# Reading side chains in a minibinder for Ankyrin-2

Our target is the ZU5 domain of human Ankyrin-2.

Target sequence: KQDSNLIGPEGGVLSSTVVPQVQAVFPEGALTKRIRVGLQAQPMHSELVKKILGNKATFSPIVTLEPRRRKFHKPITMTIPVPKASSDVMLNGFGGDAPTLRLLCSITGGTTPAQWEDITGTTPLTFVNECVSFTTNVSARFWLIDC

Starting binder: QTIEELGRALLAAGREAHALASAREIREFYRHFRRFIKREEWGPVRRFMEKVATGRLTEADAVALLRIAAGSRSIALFLVHFLNFVLEARARSQ

The predicted pose of the binder on its target:
Amino acid sequence: KQDSNLIGPEGGVLSSTVVPQVQAVFPEGALTKRIRVGLQAQPMHSELVKKILGNKATFSPIVTLEPRRRKFHKPITMTIPVPKASSDVMLNGFGGDAPTLRLLCSITGGTTPAQWEDITGTTPLTFVNECVSFTTNVSARFWLIDC
Amino acid sequence: QTIEELGRALLAAGREAHALASAREIREFYRHFRRFIKREEWGPVRRFMEKVATGRLTEADAVALLRIAAGSRSIALFLVHFLNFVLEARARSQ
């Protein structure tokens, strides 16, 4: 289910009704025209992953901004909940290395397979209230993985 | 759960991928996502993915990859992406 609002040059906030922690904040000037922006949060069905990998991996919802491939004139702020079982990943036995939260981005998806890219190294993450916030210049799909 | 039970689950996922996606799509997935794998580990993962693409994956193949994944965070991460690929293929087919 997609949530949508008209957002113009004055900026605005769009939140997911499915996962209320998911938000997109548009500062003044991020858009130069008033357009309808869509936000979708798709909770990841982790049962297949949990069955095969146990607690070695957890996920946020996959978050999609529409229209895709749109570039913003100023960075917007995305907020996504941290995968709930992140603290339990320490129990999975990957030796002495701590699990690493990764931010993935895909401009594709829908009629073509998603091509997820790891952008963690180039996109600083801010942790607040069991969520991660980061900025983006482009409309895309975003996904947090803790593996 | 035993390694054999996990292997059967991974085999089922691999068979679903074969049924729902073309061999080309499966090979493109591997080419894109092998960057999450250490170069020395590409061989075993490539063999696994080729068997997925051609419908020749066996339980023994799945178990073998899971044993390697138990000691490799990079292969575990690759499997996360593979399982998501299967889930996305399932969603598109519905």

Every structure we discuss is computed, so take each effect on binding as a prediction rather than a measurement.

## 1. Leu10Ile

We begin with Leu10Ile, and the modelled interaction gets weaker. In the starting binder, our first parent, this helix 1 leucine rests against the target's Ile52. Isoleucine is just as greasy but branches closer to the backbone, which may spoil the fit. The mutant cannot be placed reliably, so that remains a guess.

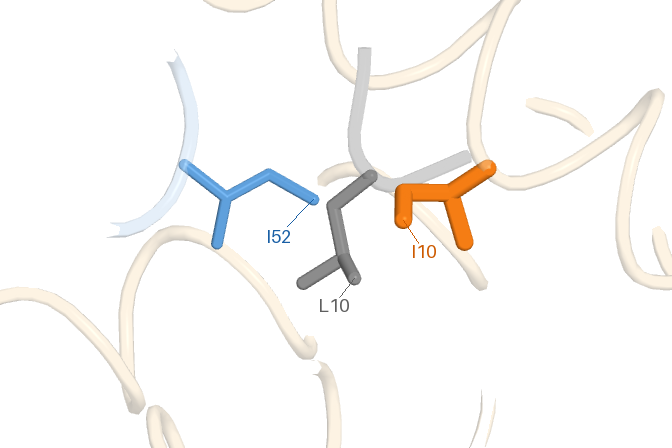
Leu10Ile beside target Ile52, with the old side chain gray, the new one orange and the target blue. Here and below, any dashes link polar atoms that lie close in one sampled model; the text goes by what most predictions agree on, which may be fewer bonds.

## 2. Val80Trp

Val80Trp makes the modelled interaction far weaker. The valine, on helix 5, sits against the target's Leu53 and Phe59. We have no trustworthy arrangement for the mutant, but a bulky indole probably overfills this hydrophobic patch. Valine stays.

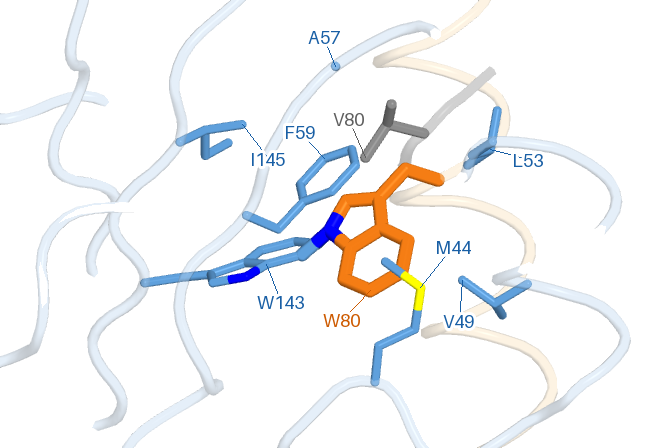
Val80Trp among target Leu53, Phe59, Trp143 and Ile145.

## 3. Asn84Gln

With Asn84Gln, we see a slight weakening of the modelled interaction. The longer amide on helix 5 keeps the target's Met44 and Trp143 and reaches Ile62. Elsewhere, though, binder His32 loses its hydrogen bond to the target's Trp116 backbone. Perhaps the extra length nudges the binder out of position. We keep the parent.

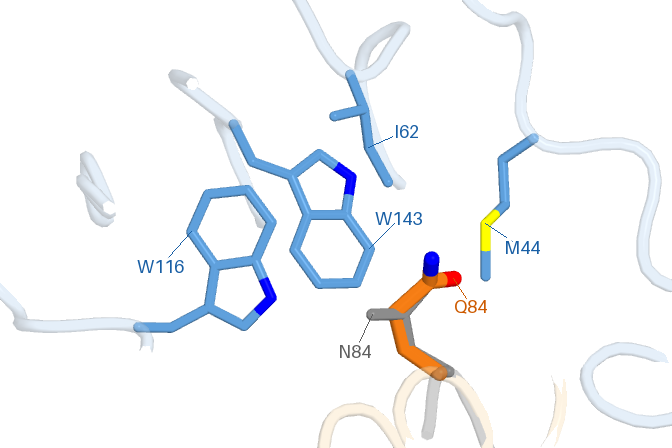
Asn84Gln with target Met44, Ile62, Trp116 and Trp143.

## 4. Ala76Arg

Next comes Ala76Arg, and the modelled interaction gets stronger. Alanine, on helix 5, only grazes the target's Leu53 and Cys147. Arginine lies against Lys56 and Cys147 and hydrogen-bonds to the Cys147 backbone. Its reach apparently outweighs the cost of approaching a positively charged lysine. This mutant becomes the parent.

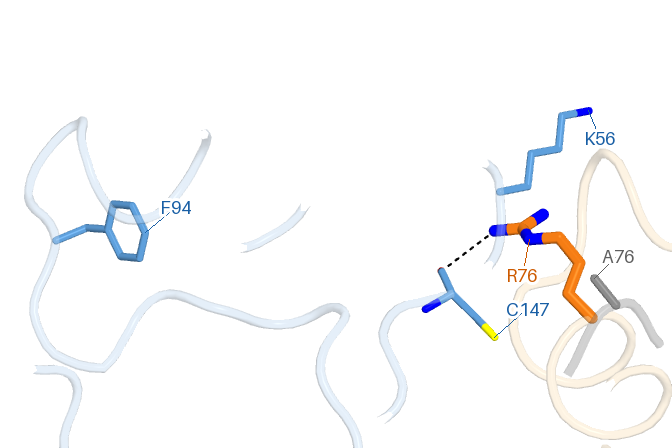
Ala76Arg near target Lys56, Phe94 and Cys147.

## 5. Leu77Phe

Leu77Phe strengthens the modelled interaction slightly. At this neighbouring position, leucine touches the target's Ile145 and Cys147. The ring keeps both and extends to Arg102 and Leu104, so broader packing may account for the small gain. We carry it forward.

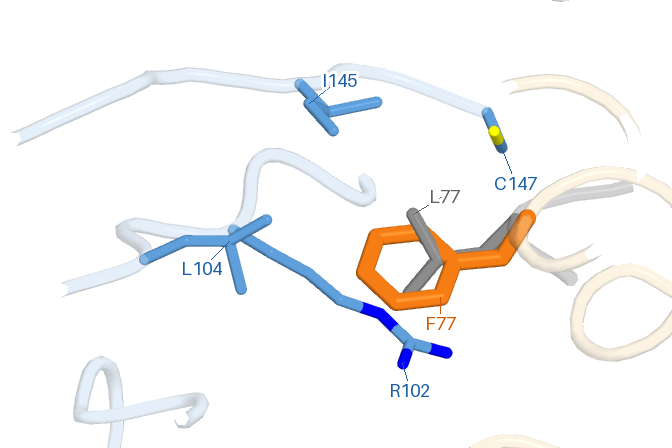
Leu77Phe with target Arg102, Leu104, Ile145 and Cys147.

## 6. Phe33His + His81Leu

Now take a pair, Phe33His + His81Leu: the modelled interaction becomes far stronger. On helix 2, histidine preserves phenylalanine's packing against the target's Trp116 and adds a hydrogen bond to its backbone. On helix 5, His81 meets the target's Trp116 and Trp143, while its replacement leans on Trp143.

Plausibly, a polar ring now sits where it has a partner, and a hydrocarbon sits where the surface is oily. We cannot divide the credit, and both mutations enter the parent.

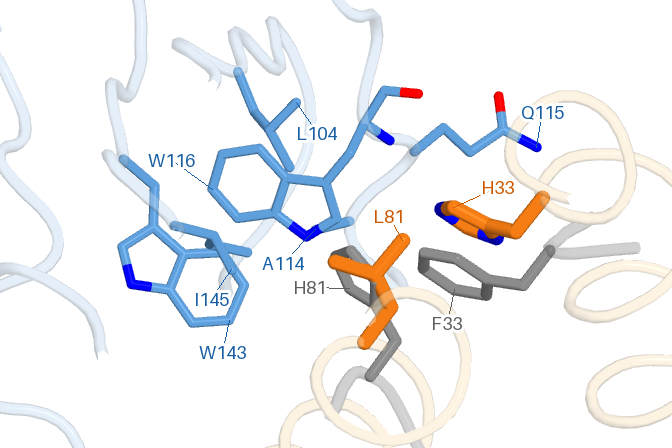
Phe33His + His81Leu around target Leu104, Trp116 and Trp143.

## 7. Leu6Arg

Leu6Arg leaves the modelled interaction about the same. On helix 1, leucine scarcely reaches the target's Lys51 and Ile52, whereas arginine settles against Ile52. That added contact brings no clear benefit, so the parent stands.

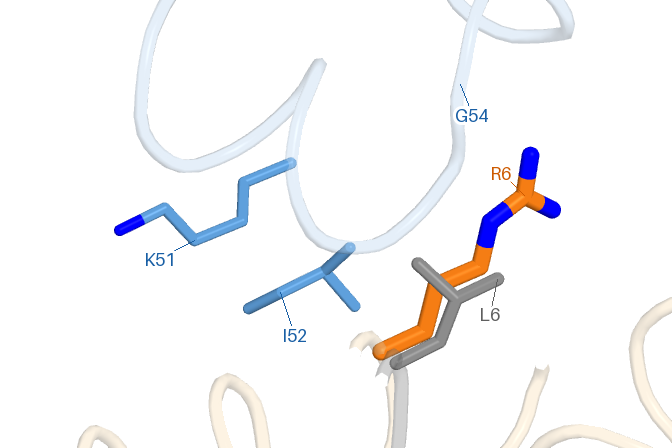
Leu6Arg beside target Lys51, Ile52 and Gly54.

## 8. Phe36Tyr

What about Phe36Tyr? The modelled interaction is essentially unchanged. This helix 2 phenylalanine covers the target's Leu104, Trp116, Glu117 and Asp118. Tyrosine gives up Leu104 and hydrogen-bonds to the backbones of Trp116 and Asp118. Those bonds may merely repay the cost of taking its hydroxyl out of water. We retain phenylalanine.

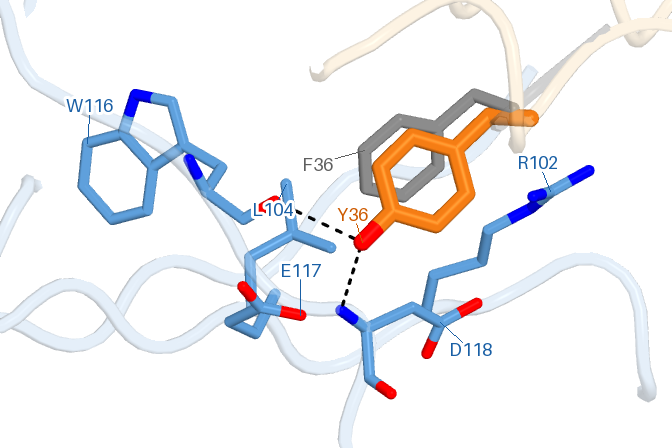
Phe36Tyr with target Leu104, Trp116, Glu117 and Asp118.

## 9. His32Asn

His32Asn weakens the modelled interaction. Both side chains touch the target's Gln115 from helix 2, but only histidine bonds to the Trp116 backbone. Asparagine is probably too short to do the same. Binder Arg35 picks up a bond to that backbone while losing its salt bridge to target Glu117. Histidine stays.

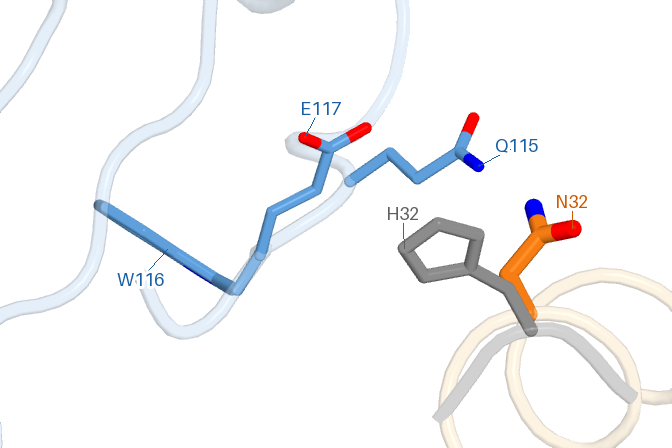
His32Asn alongside target Gln115, Trp116 and Glu117.

## 10. Phe36Asn + Arg73Leu

Under Phe36Asn + Arg73Leu, the modelled interaction gets much weaker. Asn36 loses the ring's broad packing and just brushes the target's Arg102 and Asp118. On helix 5, Arg73 touches target Thr100 and Cys147; leucine keeps Cys147 but shifts toward Asp97, Ala98 and Pro99, with a backbone hydrogen bond to Asp97.

Binder Arg35 and Leu87 also lose contacts, suggesting a wider rearrangement that we cannot pin on either mutation. Neither is kept.

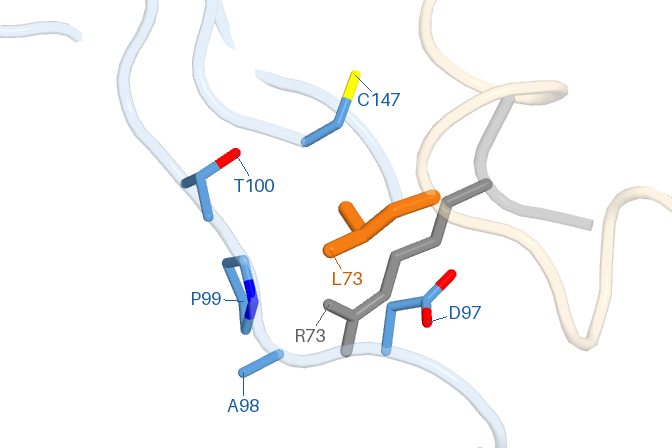
Arg73Leu near target Asp97, Ala98, Pro99, Thr100 and Cys147.

## 11. Asn84Leu + Glu88Trp

Asn84Leu + Glu88Trp produces a far weaker modelled interaction. Leucine adds the target's Ile62 and Trp116 to asparagine's contacts. A helical turn away, tryptophan trades glutamate's salt bridge with target Arg141 for packing against Thr112 and Pro113 and a bond to the Gly110 backbone. Lost charge pairing, crowding or both could be responsible. The parent remains.

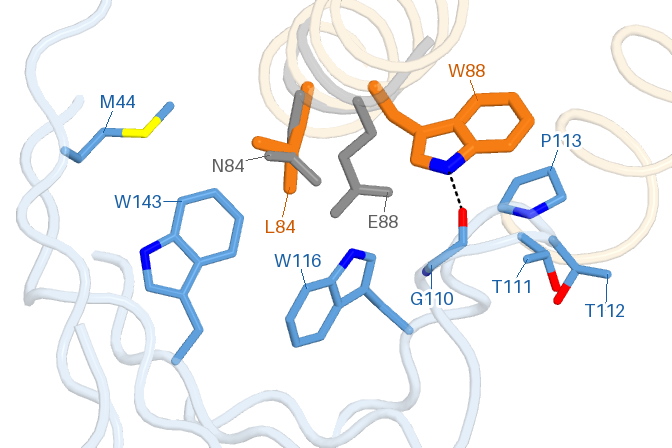
Asn84Leu + Glu88Trp with target Met44, Gly110, Pro113, Trp116 and Trp143.

## 12. Asn84Met

With Asn84Met alone, the modelled interaction is weaker. Methionine meets the same target residues as asparagine, Met44 and Trp143, while binder Leu87 loses its contact with Met44 and binder Arg35 loses its salt bridge. Every larger residue tried at 84 accompanies a decline, so this site seems to prefer the compact amide, which we keep.

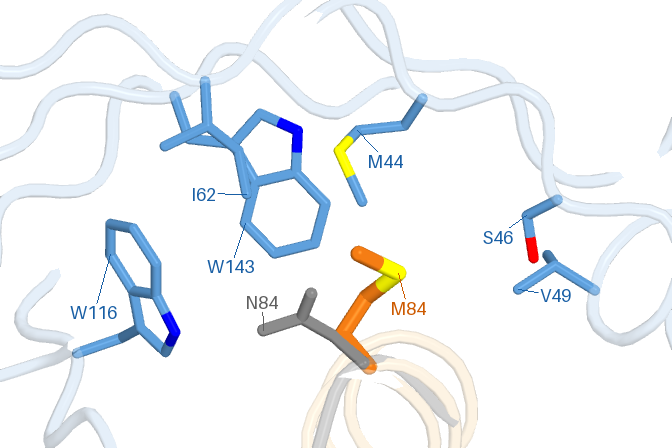
Asn84Met among target Met44, Ile62, Trp116 and Trp143.

## 13. Arg90Met

Arg90Met makes no appreciable difference to the modelled interaction. Neither side chain holds a lasting contact with the target from this spot late in helix 5, which probably explains why the charge is dispensable. We stay with the parent.

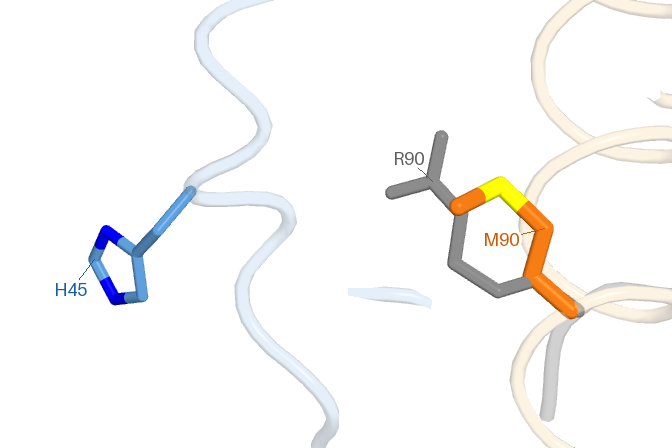
Arg90Met shown with target His45.

## 14. Leu6Arg + Phe77Leu

Put Leu6Arg + Phe77Leu together, and the modelled interaction grows stronger. Arg6 again reaches the target's Ile52. The restored Leu77 keeps target Ile145 and Cys147 but releases Arg102 and Leu104.

Leu6Arg alone is neutral in this same parent, which points to Leu77 or to the combination. Yet phenylalanine is slightly favored before positions 33 and 81 change, so context may matter; the contacts do not explain the reversal. This is our new parent.

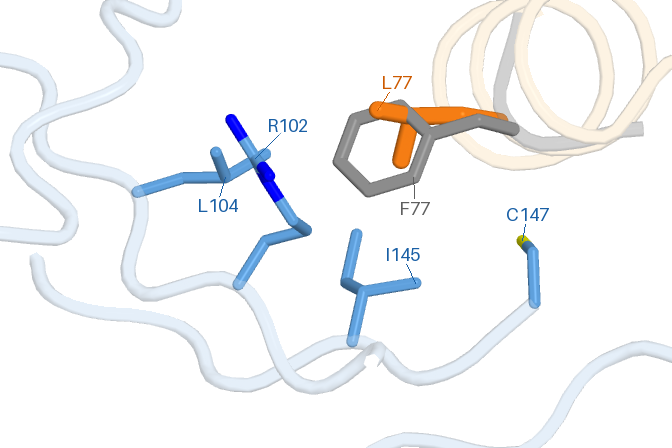
Phe77Leu with target Arg102, Leu104, Ile145 and Cys147.

## 15. Phe36Leu + Leu66Met

After Phe36Leu + Leu66Met, the modelled interaction holds roughly steady. Leu36 surrenders the ring's packing and only skims the target's Asp118. On helix 4, methionine turns a glancing contact with target Ile52 into a firmer one. Binder Glu88 also loses its salt bridge. Gains may offset losses, or these contacts may matter little. We leave the pair behind.

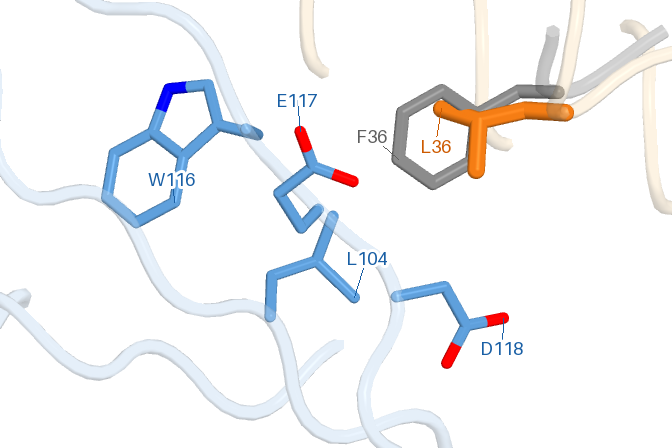
Phe36Leu near target Leu104, Trp116, Glu117 and Asp118.

## 16. Leu10Trp + Phe36Ile

Leu10Trp + Phe36Ile gives a modelled interaction about level with the parent's. Tryptophan rests on the target's Ile52 as leucine does, while Ile36 retains just a faint touch on target Leu104. In this pairing, then, position 10 accepts bulk and position 36 manages without a ring. The parent is unchanged.

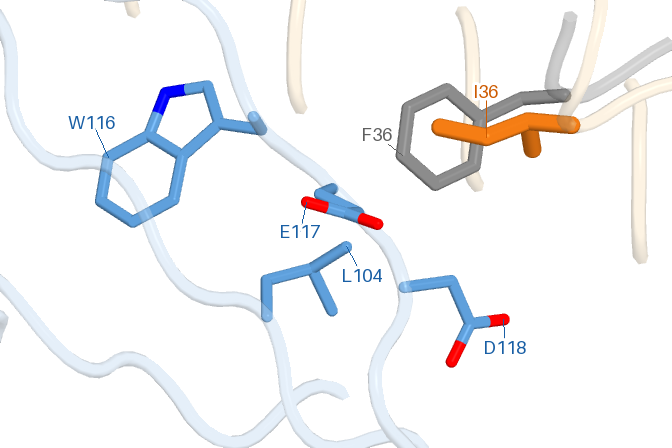
Phe36Ile near target Leu104, Trp116, Glu117 and Asp118.

## What this target wants

The best design overall is mutant 14, which differs from the start by Leu6Arg + Phe33His + Ala76Arg + His81Leu. Its modelled interaction is far stronger than the starting binder's, and its interface is confidently predicted.

Final binder: QTIEERGRALLAAGREAHALASAREIREFYRHHRRFIKREEWGPVRRFMEKVATGRLTEADAVALLRIAAGSRSIRLFLVLFLNFVLEARARSQ

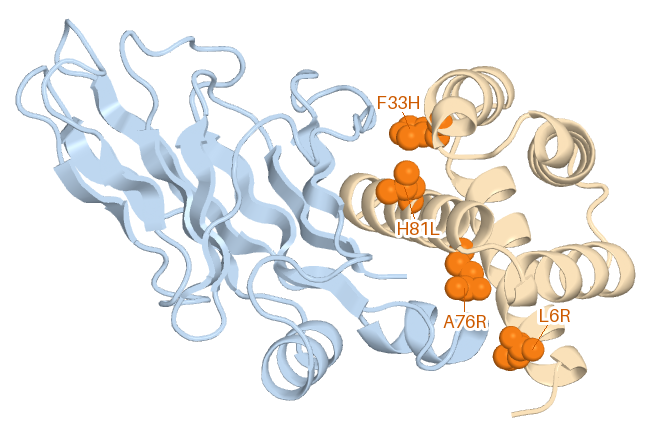
The final complex, with the target pale blue, the binder pale orange and side chains that differ from the start as orange spheres.

So what do the predictions favor? Along binder helix 5, they favor modest aliphatic side chains: Leu77, Val80 and Leu81 against the target patch containing Leu104, Trp143 and Ile145. Binder Leu79, Leu83 and Leu87, none of them varied, join Leu10 in covering the target helix from Leu48 to Leu53.

Around that core, they favor well-placed polar groups. The binder's long Arg76 reaches target Cys147, its compact Asn84 meets Trp143, and its His32 and His33 bond to the Trp116 backbone. Binder Arg35 and Glu88 pair with target Glu117 and Arg141, though neither bridge is tested alone. Binder positions 36 and 90 look more forgiving.

The predictions argue against great bulk at 80, larger side chains at 84, isoleucine at 10 and asparagine at 32, as well as the pairs Phe36Asn + Arg73Leu and Asn84Leu + Glu88Trp.